Antibody replacements against a transglutaminase-like protein

An aspartate near the end of a helix stands out at this site on a transglutaminase-like superfamily protein from Desulfovibrionaceae. The antibody's heavy chain surrounds it with hydrogen bonds, while the light chain covers a neighboring patch of leucine, phenylalanine and valine. All structures and outcomes described here come from computation, not measurement.

Target sequence: MFDRKPTSFESCLEAASENTRVEVVHGWIWKEEQWEAHAWCEFDDRVIDLTESRHSMPKFDFYVKFKVDPKRCKRYTRLHFFELVGDEGHFGPFDKEFFFAASSATDPLERLQ

Starting antibody Fv: VH: QVQLQESGPGLVKPSETLSLTCTVSGFIVSDHRHHWVRQAPGKGLEWLGVITRSGSTTYNTPFTSRLTISVDTSKNQFSLKLSSVTAADTAVYYCARQEFGALDHWGQGTLVTVSS VL: EIVLTQSPDFQSVTPKEKVTITCRASQSVYKFLHWYQQKPDQSPKLLIKHADVLISGIPSRFSGSGSGTDFTLTINSLEAEDAATYYCQQMFSYPFTFGQGTKLEIK

Predicted structure:
């Protein structure tokens, strides 16, 4: 498959290939005291993140554990994900303007200070 | 309406350079990845290479030293040059557009014969 | 390089019958497998993308299935106009490759 441990973005390829009912989600997770760009699949109220487990987990638990903000997420249907992978030549993030706009944290954090 | 059309000489002498142009219409050439594919008479399809929207190229292994794919945005065209040709390069040459991950539109093809 | 092996190489088929063509990849291409139809003296035409997504304008008698290494193109009630050579193609890993082709003829 891959010669090395896949990134979370790359791991969505296997999860989406094996699970016909999933959506691919690109977002941010709080892990090891920092925000990390991350990708996973969702199916009903479950999350499949092959970098964390071979088993699905409840979406609520994943969102609480990793402090996921749905407003910072981009969602792709399974087919659209495959189309973008083929056309972009990588596994994401695909909408970099949206995805990294919120990471201009100095502007929003200035308002909070 | 999306169209691709190959053009170029149909006869090329051995050791010379095969040069083809694909003229596209109904879309902007730099908005898509573009491929060249060939088919020797009575044989199957052979992928030659691709040029990306940014102009990066990837070529099939046997052609890396001989093949050049390029884009001319002012003419809405992309092109193929294959140097040092032999009779083994005789084929129908197709240009094709990539959209949504697949080759969705192809040119009509042009036969190039390599002969003295 | 990923080799795609189609089966059969050739098939002569009676109209209205079901036809199945297989494509086997030497390693996983996930869903990045496409099917093309090529009639004599014509350029290839995309039929199915990503293993199982039928292209707009292609008759519904065509369908595809598979993921990973094993893929199938099905024609559910063959018509005379379906006489052609069919190719699978992977676009997962460079170099992109085609199967050797499956020629269908009408009896």
């Amino acid at each position: 498959m891959f010669d090395r441990k896949p990134t979370s973005f790359e791991s969505c390829l296997e999860a989406a290939s094996e699970n016909t009912r999933v959506e691919v989600v690109h977002g941010w997770i709080w892990k090891e005291e920092q925000w990390e760009a991350h990708a996973w699949c969702e199916f009903d109220d479950r999350v499949i993140d092959l970098t964390e487990s071979r088993h699905s987990m409840p979406k609520f638990d994943f969102y609480v554990k990793f402090k996921v903000d749905p407003k910072r997420c981009k969602r792709y249907t399974r087919l659209h994900f495959f189309e973008l992978v083929g056309d972009e030549g990588h596994f994401g993030p695909f909408d970099k303007e949206f995805f990294f706009a919120a990471s201009s944290a100095t502007d929003p954090l200035e308002r909070l200070q | 309406q999306v169209q691709l059309q190959e053009s170029g000489p149909g006869l090329v002498k051995p050791s010379e350079t095969l040069s083809l142009t694909c003229t596209v219409s109904g879309f902007i050439v730099s908005d898509h990845r573009h491929h060249w594919v060939r088919q020797a008479p009575g044989k199957g399809l052979e992928w030659l290479g691709v040029i990306t929207r940014s102009g990066s190229t990837t070529y099939n292994t046997p052609f890396t030293s001989r093949l050049t794919i390029s884009v001319d945005t002012s003419k809405n065209q992309f092109s193929l040059k294959l140097s040092s040709v032999t009779a083994a390069d005789t084929a129908v040459y197709y240009c094709a557009r990539q959209e949504f991950g697949a080759l969705d539109h192809w040119g009509q093809g042009t036969l190039v014969t390599v002969s003295s | 390089e990923i080799v795609l092996t189609q089966s059969p190489d050739f098939q002569s088929v009676t109209p209205k019958e079901k036809v199945t063509i297989t494509c086997r990849a030497s390693q996983s291409v996930y869903k990045f497998l496409h099917w093309y139809q090529q009639k004599p003296d014509q350029s290839p035409k995309l039929l199915i993308k990503h293993a199982d997504v039928l292209i707009s304008g292609i008759p519904s008698r065509f369908s595809g299935s598979g993921s990973g290494t094993d893929f199938t193109l099905t024609i559910n009630s063959l018509e005379a106009e379906d006489a052609a050579t069919y190719y699978c193609q992977q676009m997962f890993s460079y170099p992109f490759t085609f199967g050797q082709g499956t020629k269908l003829e009408i009896k």

Numbering runs sequentially along each chain and follows no antibody scheme. The aspartate is target Asp87, and heavy-chain Arg33, Gln98, Phe100 and Gly101 all hydrogen-bond to it. Nearby, heavy-chain Arg53 forms a salt bridge with target Glu88, as does light-chain Lys49 with target Glu83. The hydrophobic patch comprises target Leu13, Leu79, Phe82 and Val85. Each mutant is compared with the parent sequence, meaning the best design up to that point.

Q: Heavy-chain Ser56, in CDR-H2, has no lasting contact with the target. What does p.Ser56Arg do?

A: The mutant is expected to be a weaker binder, and serine stays. No reliable pose emerges for it, so there are no new contacts from which to explain the loss.

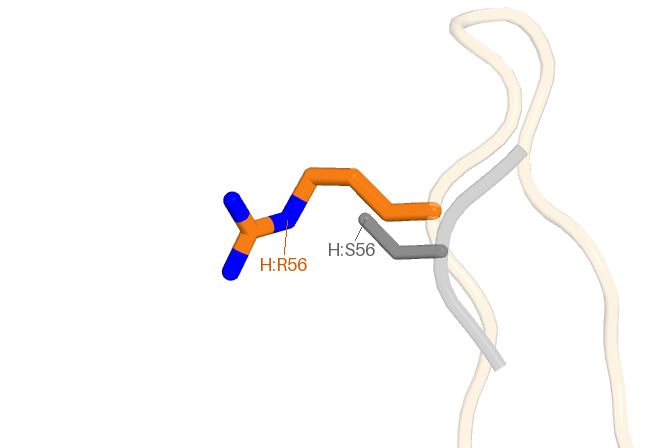
Heavy-chain p.Ser56Arg, with the old side chain gray and the new one orange; target residues, blue in close-ups, are too distant to appear here. Throughout, dashed lines are the polar contacts of just the one model drawn; a bond that most other predictions lack is treated as absent in the text.

Q: Heavy-chain Phe100, in CDR-H3, rests against target Glu83 and hydrogen-bonds through its backbone to target Asp87. What happens with p.Phe100Gly?

A: Predicted affinity is much higher, and this mutant becomes the parent sequence. Gly100 keeps the backbone hydrogen bond and gives up the Glu83 contact, while heavy-chain Glu99 now lies close to the like charge of Asp87. A bulky ring may be a poor neighbor for this acidic stretch, and glycine's flexibility may let the loop settle more comfortably around the aspartate.

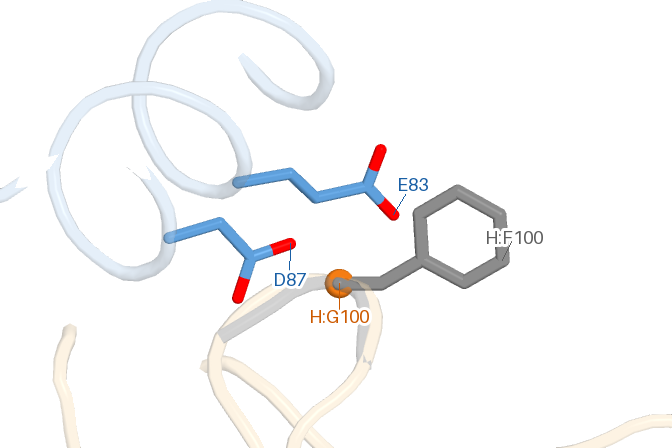
Heavy-chain p.Phe100Gly with target Glu83 and Asp87.

Q: Heavy-chain Glu99, in CDR-H3, holds a negative charge near target Asp87. What if p.Glu99Lys reverses that charge?

A: Predicted affinity is about the same, so glutamate is retained. The like-charge pairing disappears, but Lys99 only grazes Asp87 and forms no salt bridge. The side chain may be too peripheral for its charge to matter much.

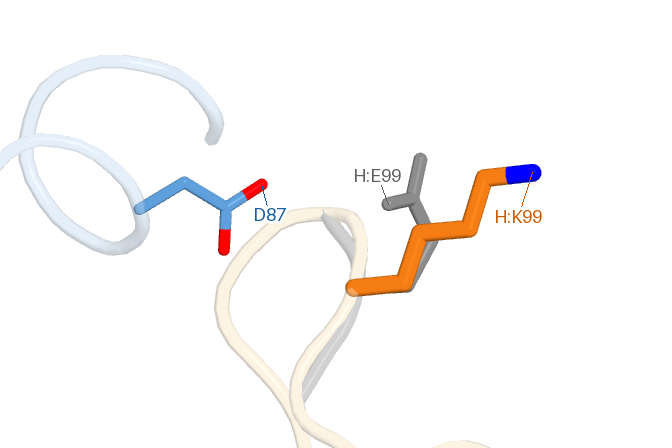
Heavy-chain p.Glu99Lys with target Asp87.

Q: How does heavy-chain p.Glu99Ile fare, exchanging the same acid beside target Asp87 for a branched hydrophobic residue?

A: There is no appreciable predicted gain or loss, and the parent sequence stands. Ile99 makes only marginal contact with Asp87. Since removing the charge does as little as reversing it, any repulsion is probably mild, perhaps screened by water.

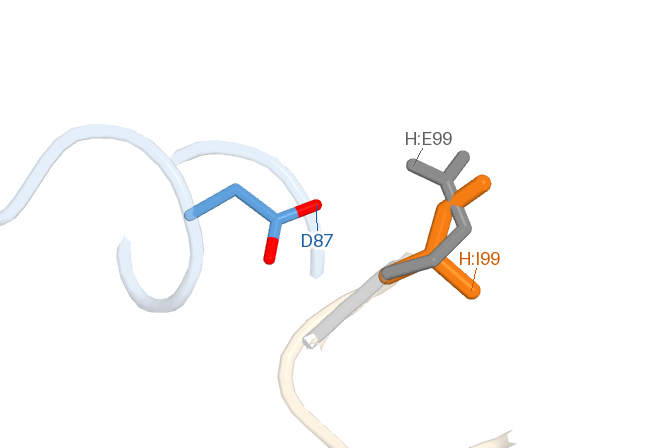
Heavy-chain p.Glu99Ile with target Asp87.

Q: Light-chain His50, in CDR-L2, lies against target Leu79, Phe82 and Glu83. What follows from p.His50Gly?

A: The modelled interface deteriorates, and the replacement is dropped. Gly50 has no consistent contact with the target. The histidine ring spans residues on successive turns of a helix, and removing it probably leaves a gap over that surface.

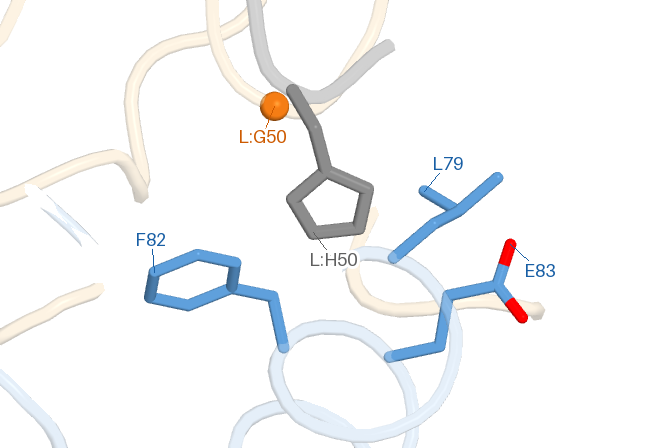
Light-chain p.His50Gly with target Leu79, Phe82 and Glu83.

Q: Heavy-chain Arg53, in CDR-H2, forms a salt bridge with target Glu88. What is the effect of p.Arg53Lys?

A: The mutant is expected to bind about as well as the parent sequence, which keeps its arginine. Lys53 also pairs with Glu88, suggesting that a positive charge within reach matters more than the shape of the group carrying it.

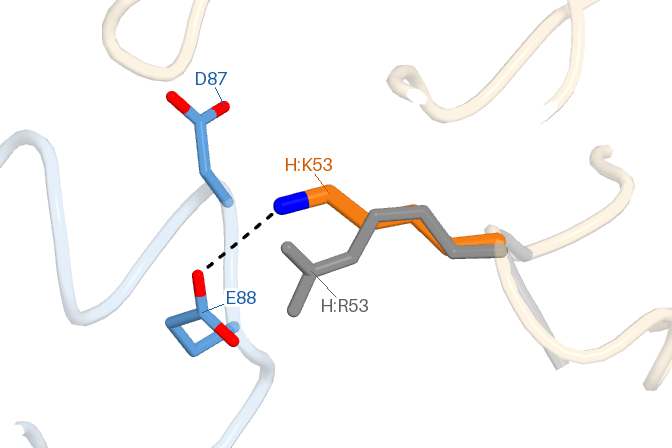
Heavy-chain p.Arg53Lys with target Asp87 and Glu88.

Q: In the parent sequence, light-chain Tyr30 of CDR-L1 leans on target Leu13 and Ser17. What comes of p.Tyr30Lys?

A: The result is a predicted loss, so tyrosine stays. Lys30 merely brushes target Glu14 and Ser17, with no salt bridge to the glutamate. Light-chain Phe92 also loses its contact with target Leu13. A flexible, charged chain seems a poor substitute for a broad ring beside this leucine.

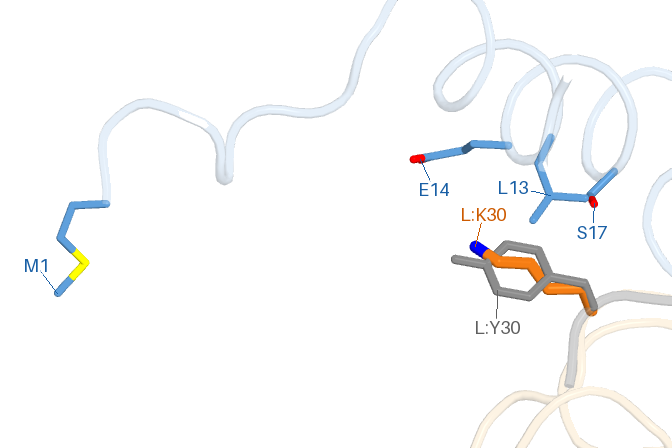
Light-chain p.Tyr30Lys with target Met1, Leu13, Glu14 and Ser17.

Q: Light-chain Val53, in CDR-L2, touches target Leu79. How does the complex respond to p.Val53Glu?

A: The replacement is predicted to destabilize the complex and is not kept. Glu53 still reaches Leu79, but it brings a negative charge close to target Glu83. Repulsion is a likely cause, along with the cost of holding a carboxylate against a hydrophobic side chain.

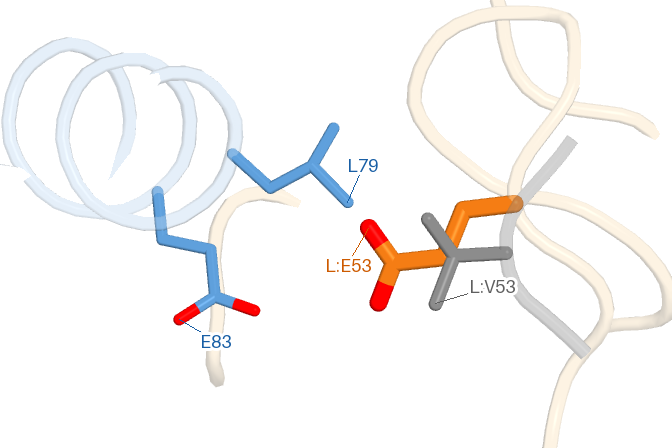
Light-chain p.Val53Glu with target Leu79 and Glu83.

Q: What if light-chain p.Tyr30Ile puts an aliphatic side chain where the tyrosine meets target Leu13 and Ser17?

A: Predicted affinity is lower, and the parent sequence is unchanged. Ile30 contacts target Met1, Leu13 and Ser17, yet light-chain Phe92 again parts from Leu13. Lysine and isoleucine share this side effect, so the tyrosine ring may help arrange the surrounding contacts in a way that hydrophobicity alone does not.

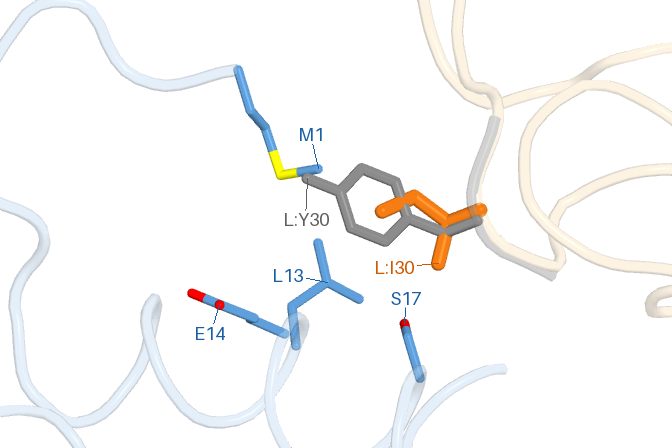
Light-chain p.Tyr30Ile with target Met1, Leu13, Glu14 and Ser17.

Q: Light-chain Phe32, in CDR-L1, sits among target Leu13, Phe82 and Val85. Where does p.Phe32Val lead?

A: This mutant is expected to be a far weaker binder, and phenylalanine is retained. Val32 keeps only a faint contact with Leu13. The ring bridges hydrophobic residues from separate helical segments, and valine, though also nonpolar, appears too short to fill that space.

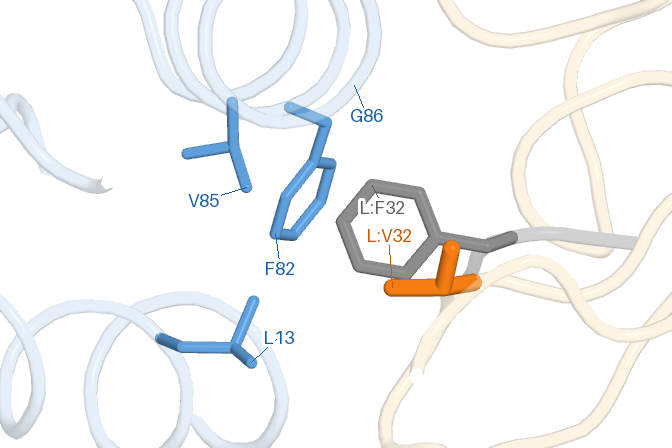
Light-chain p.Phe32Val with target Leu13, Phe82, Val85 and Gly86.

Q: Heavy-chain Glu99 still lies near target Asp87. What does the long, basic side chain of p.Glu99Arg bring?

A: The predicted stability of the complex is essentially unchanged, and glutamate remains. Arg99 scarcely reaches Asp87, much like lysine and isoleucine. This again suggests a side chain at the fringe of the interface.

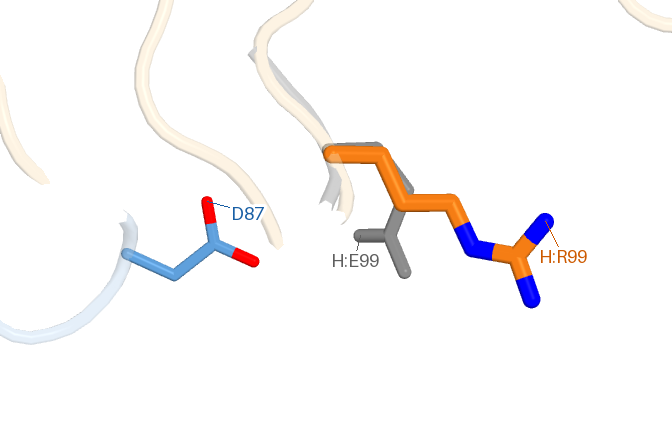
Heavy-chain p.Glu99Arg with target Asp87.

Q: Light-chain His50 covers target Leu79, Phe82 and Glu83. What happens with p.His50Phe?

A: The modelled interface improves, and the replacement joins heavy-chain Gly100 in the parent sequence. Phe50 touches the same target residues, so the difference presumably lies in the quality of the fit. A somewhat larger, less polar ring should suit the leucine and phenylalanine and cost less to withdraw from water. That reading also fits the predicted loss with glycine, which offers them no side chain at all.

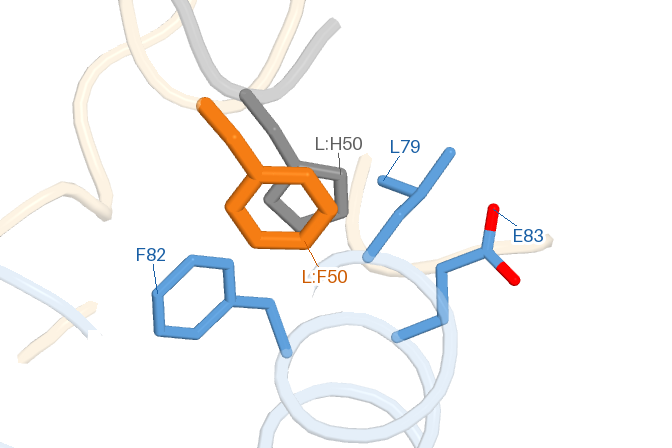
Light-chain p.His50Phe with target Leu79, Phe82 and Glu83.

Q: With light-chain Phe50 in place, heavy-chain Glu99 remains beside target Asp87. How does heavy-chain p.Glu99Lys fare in this background?

A: Predicted affinity again holds about level, and the replacement is not carried forward. Lys99 has only a glancing contact with Asp87, as it does in the earlier background.

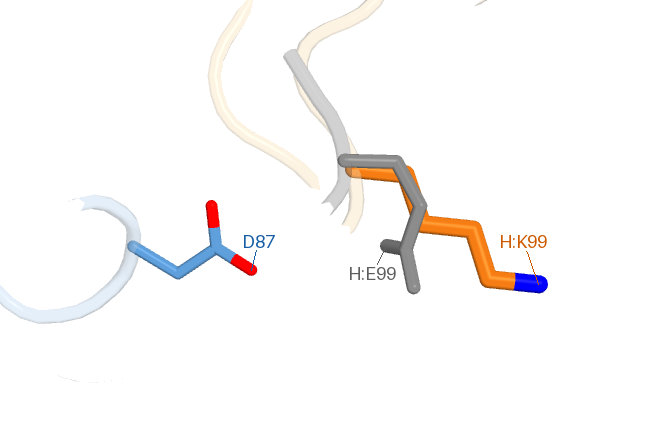
Heavy-chain p.Glu99Lys shown with target Asp87.

Q: Light-chain Lys31, in CDR-L1, contacts target Ser17 and Phe82, with its positive charge near target Arg78. What does p.Lys31Gln change?

A: Expected binding strength is much the same, so lysine stays. Gln31 lies against target Arg78 and Phe82, and light-chain Asp52 gains a salt bridge with Arg78. The lost Ser17 contact may offset the better charge arrangement, or the new bridge may be worth little in water. The contacts do not settle which.

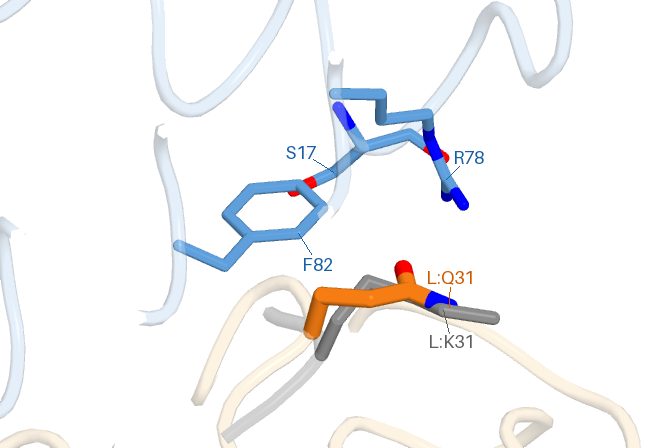
Light-chain p.Lys31Gln with target Ser17, Arg78 and Phe82.

Q: Heavy-chain Arg53 now hydrogen-bonds to the backbone of target Asp87 as well as pairing with target Glu88. What does p.Arg53Lys do here?

A: The modelled interface is about as good as before, and the parent sequence keeps arginine. Lys53 preserves the salt bridge without the backbone hydrogen bond, which suggests that this extra bond adds little.

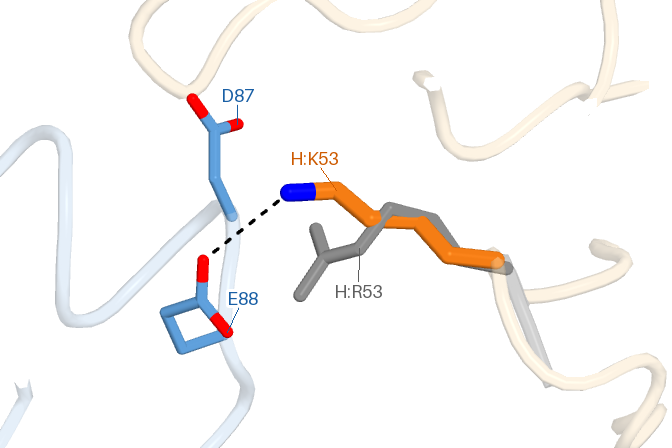
Heavy-chain p.Arg53Lys shown with target Asp87 and Glu88.

Q: Light-chain Phe96, in CDR-L3, makes no persistent contact with the target. What is the effect of adding a hydroxyl through p.Phe96Tyr?

A: Predicted affinity hardly moves, and phenylalanine is kept. Tyr96 does not engage the target either, so the hydroxyl apparently finds no partner across the interface.

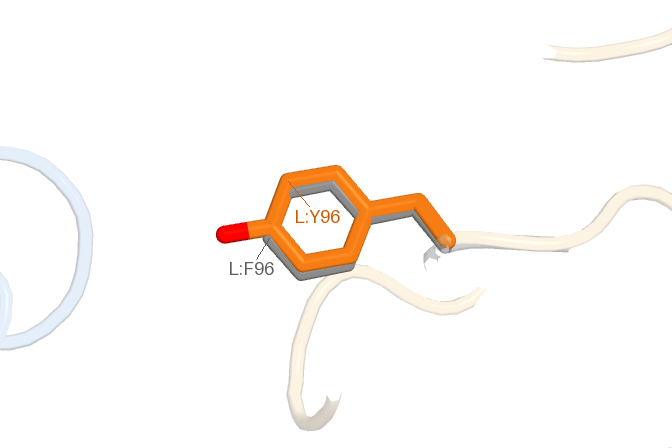
Light-chain p.Phe96Tyr, with no target residue near enough to be drawn.

The best design overall carries heavy-chain p.Phe100Gly and light-chain p.His50Phe. It is expected to be a much stronger binder than the starting antibody, and its interface is modelled with confidence.

Final antibody Fv: VH: QVQLQESGPGLVKPSETLSLTCTVSGFIVSDHRHHWVRQAPGKGLEWLGVITRSGSTTYNTPFTSRLTISVDTSKNQFSLKLSSVTAADTAVYYCARQEGGALDHWGQGTLVTVSS VL: EIVLTQSPDFQSVTPKEKVTITCRASQSVYKFLHWYQQKPDQSPKLLIKFADVLISGIPSRFSGSGSGTDFTLTINSLEAEDAATYYCQQMFSYPFTFGQGTKLEIK

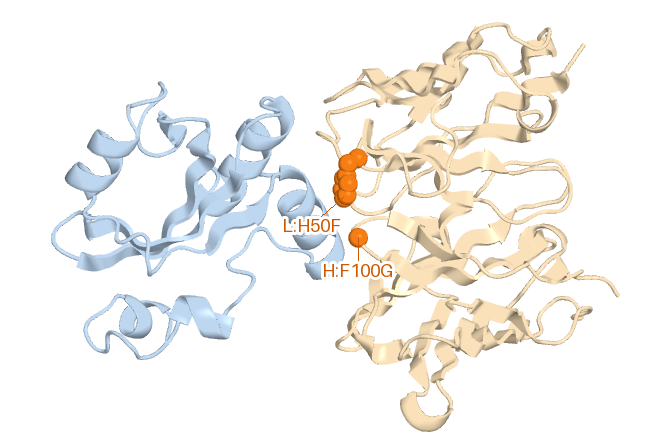
The whole final complex, with the target pale blue, the antibody pale orange and the side chains that differ from the start as orange spheres.

On the target's hydrophobic patch, the predictions favor aromatic rings. Light-chain Phe32 spans target Leu13, Phe82 and Val85, and shortening it to valine brings a large predicted loss. Light-chain position 50, over target Leu79 and Phe82, does best with phenylalanine, less well with histidine and less well again with glycine. Beside target Leu13, light-chain Tyr30 is preferred to lysine or isoleucine.

Around target Asp87, the predictions favor glycine at heavy-chain position 100, where the backbone supplies the hydrogen bond. Either arginine or lysine at heavy-chain position 53 serves to pair with target Glu88. The polar contacts of heavy-chain Arg33, Gln98 and Gly101 and light-chain Lys49 appear in both the starting and final designs, although no mutant tests them. Heavy-chain position 99 and light-chain positions 31 and 96 tolerate the replacements tried, without a predicted gain.

The predictions argue against a bulky ring at heavy-chain position 100, arginine at heavy-chain position 56, an acid at light-chain position 53 near target Glu83, and giving up the rings at light-chain positions 30, 32 and 50.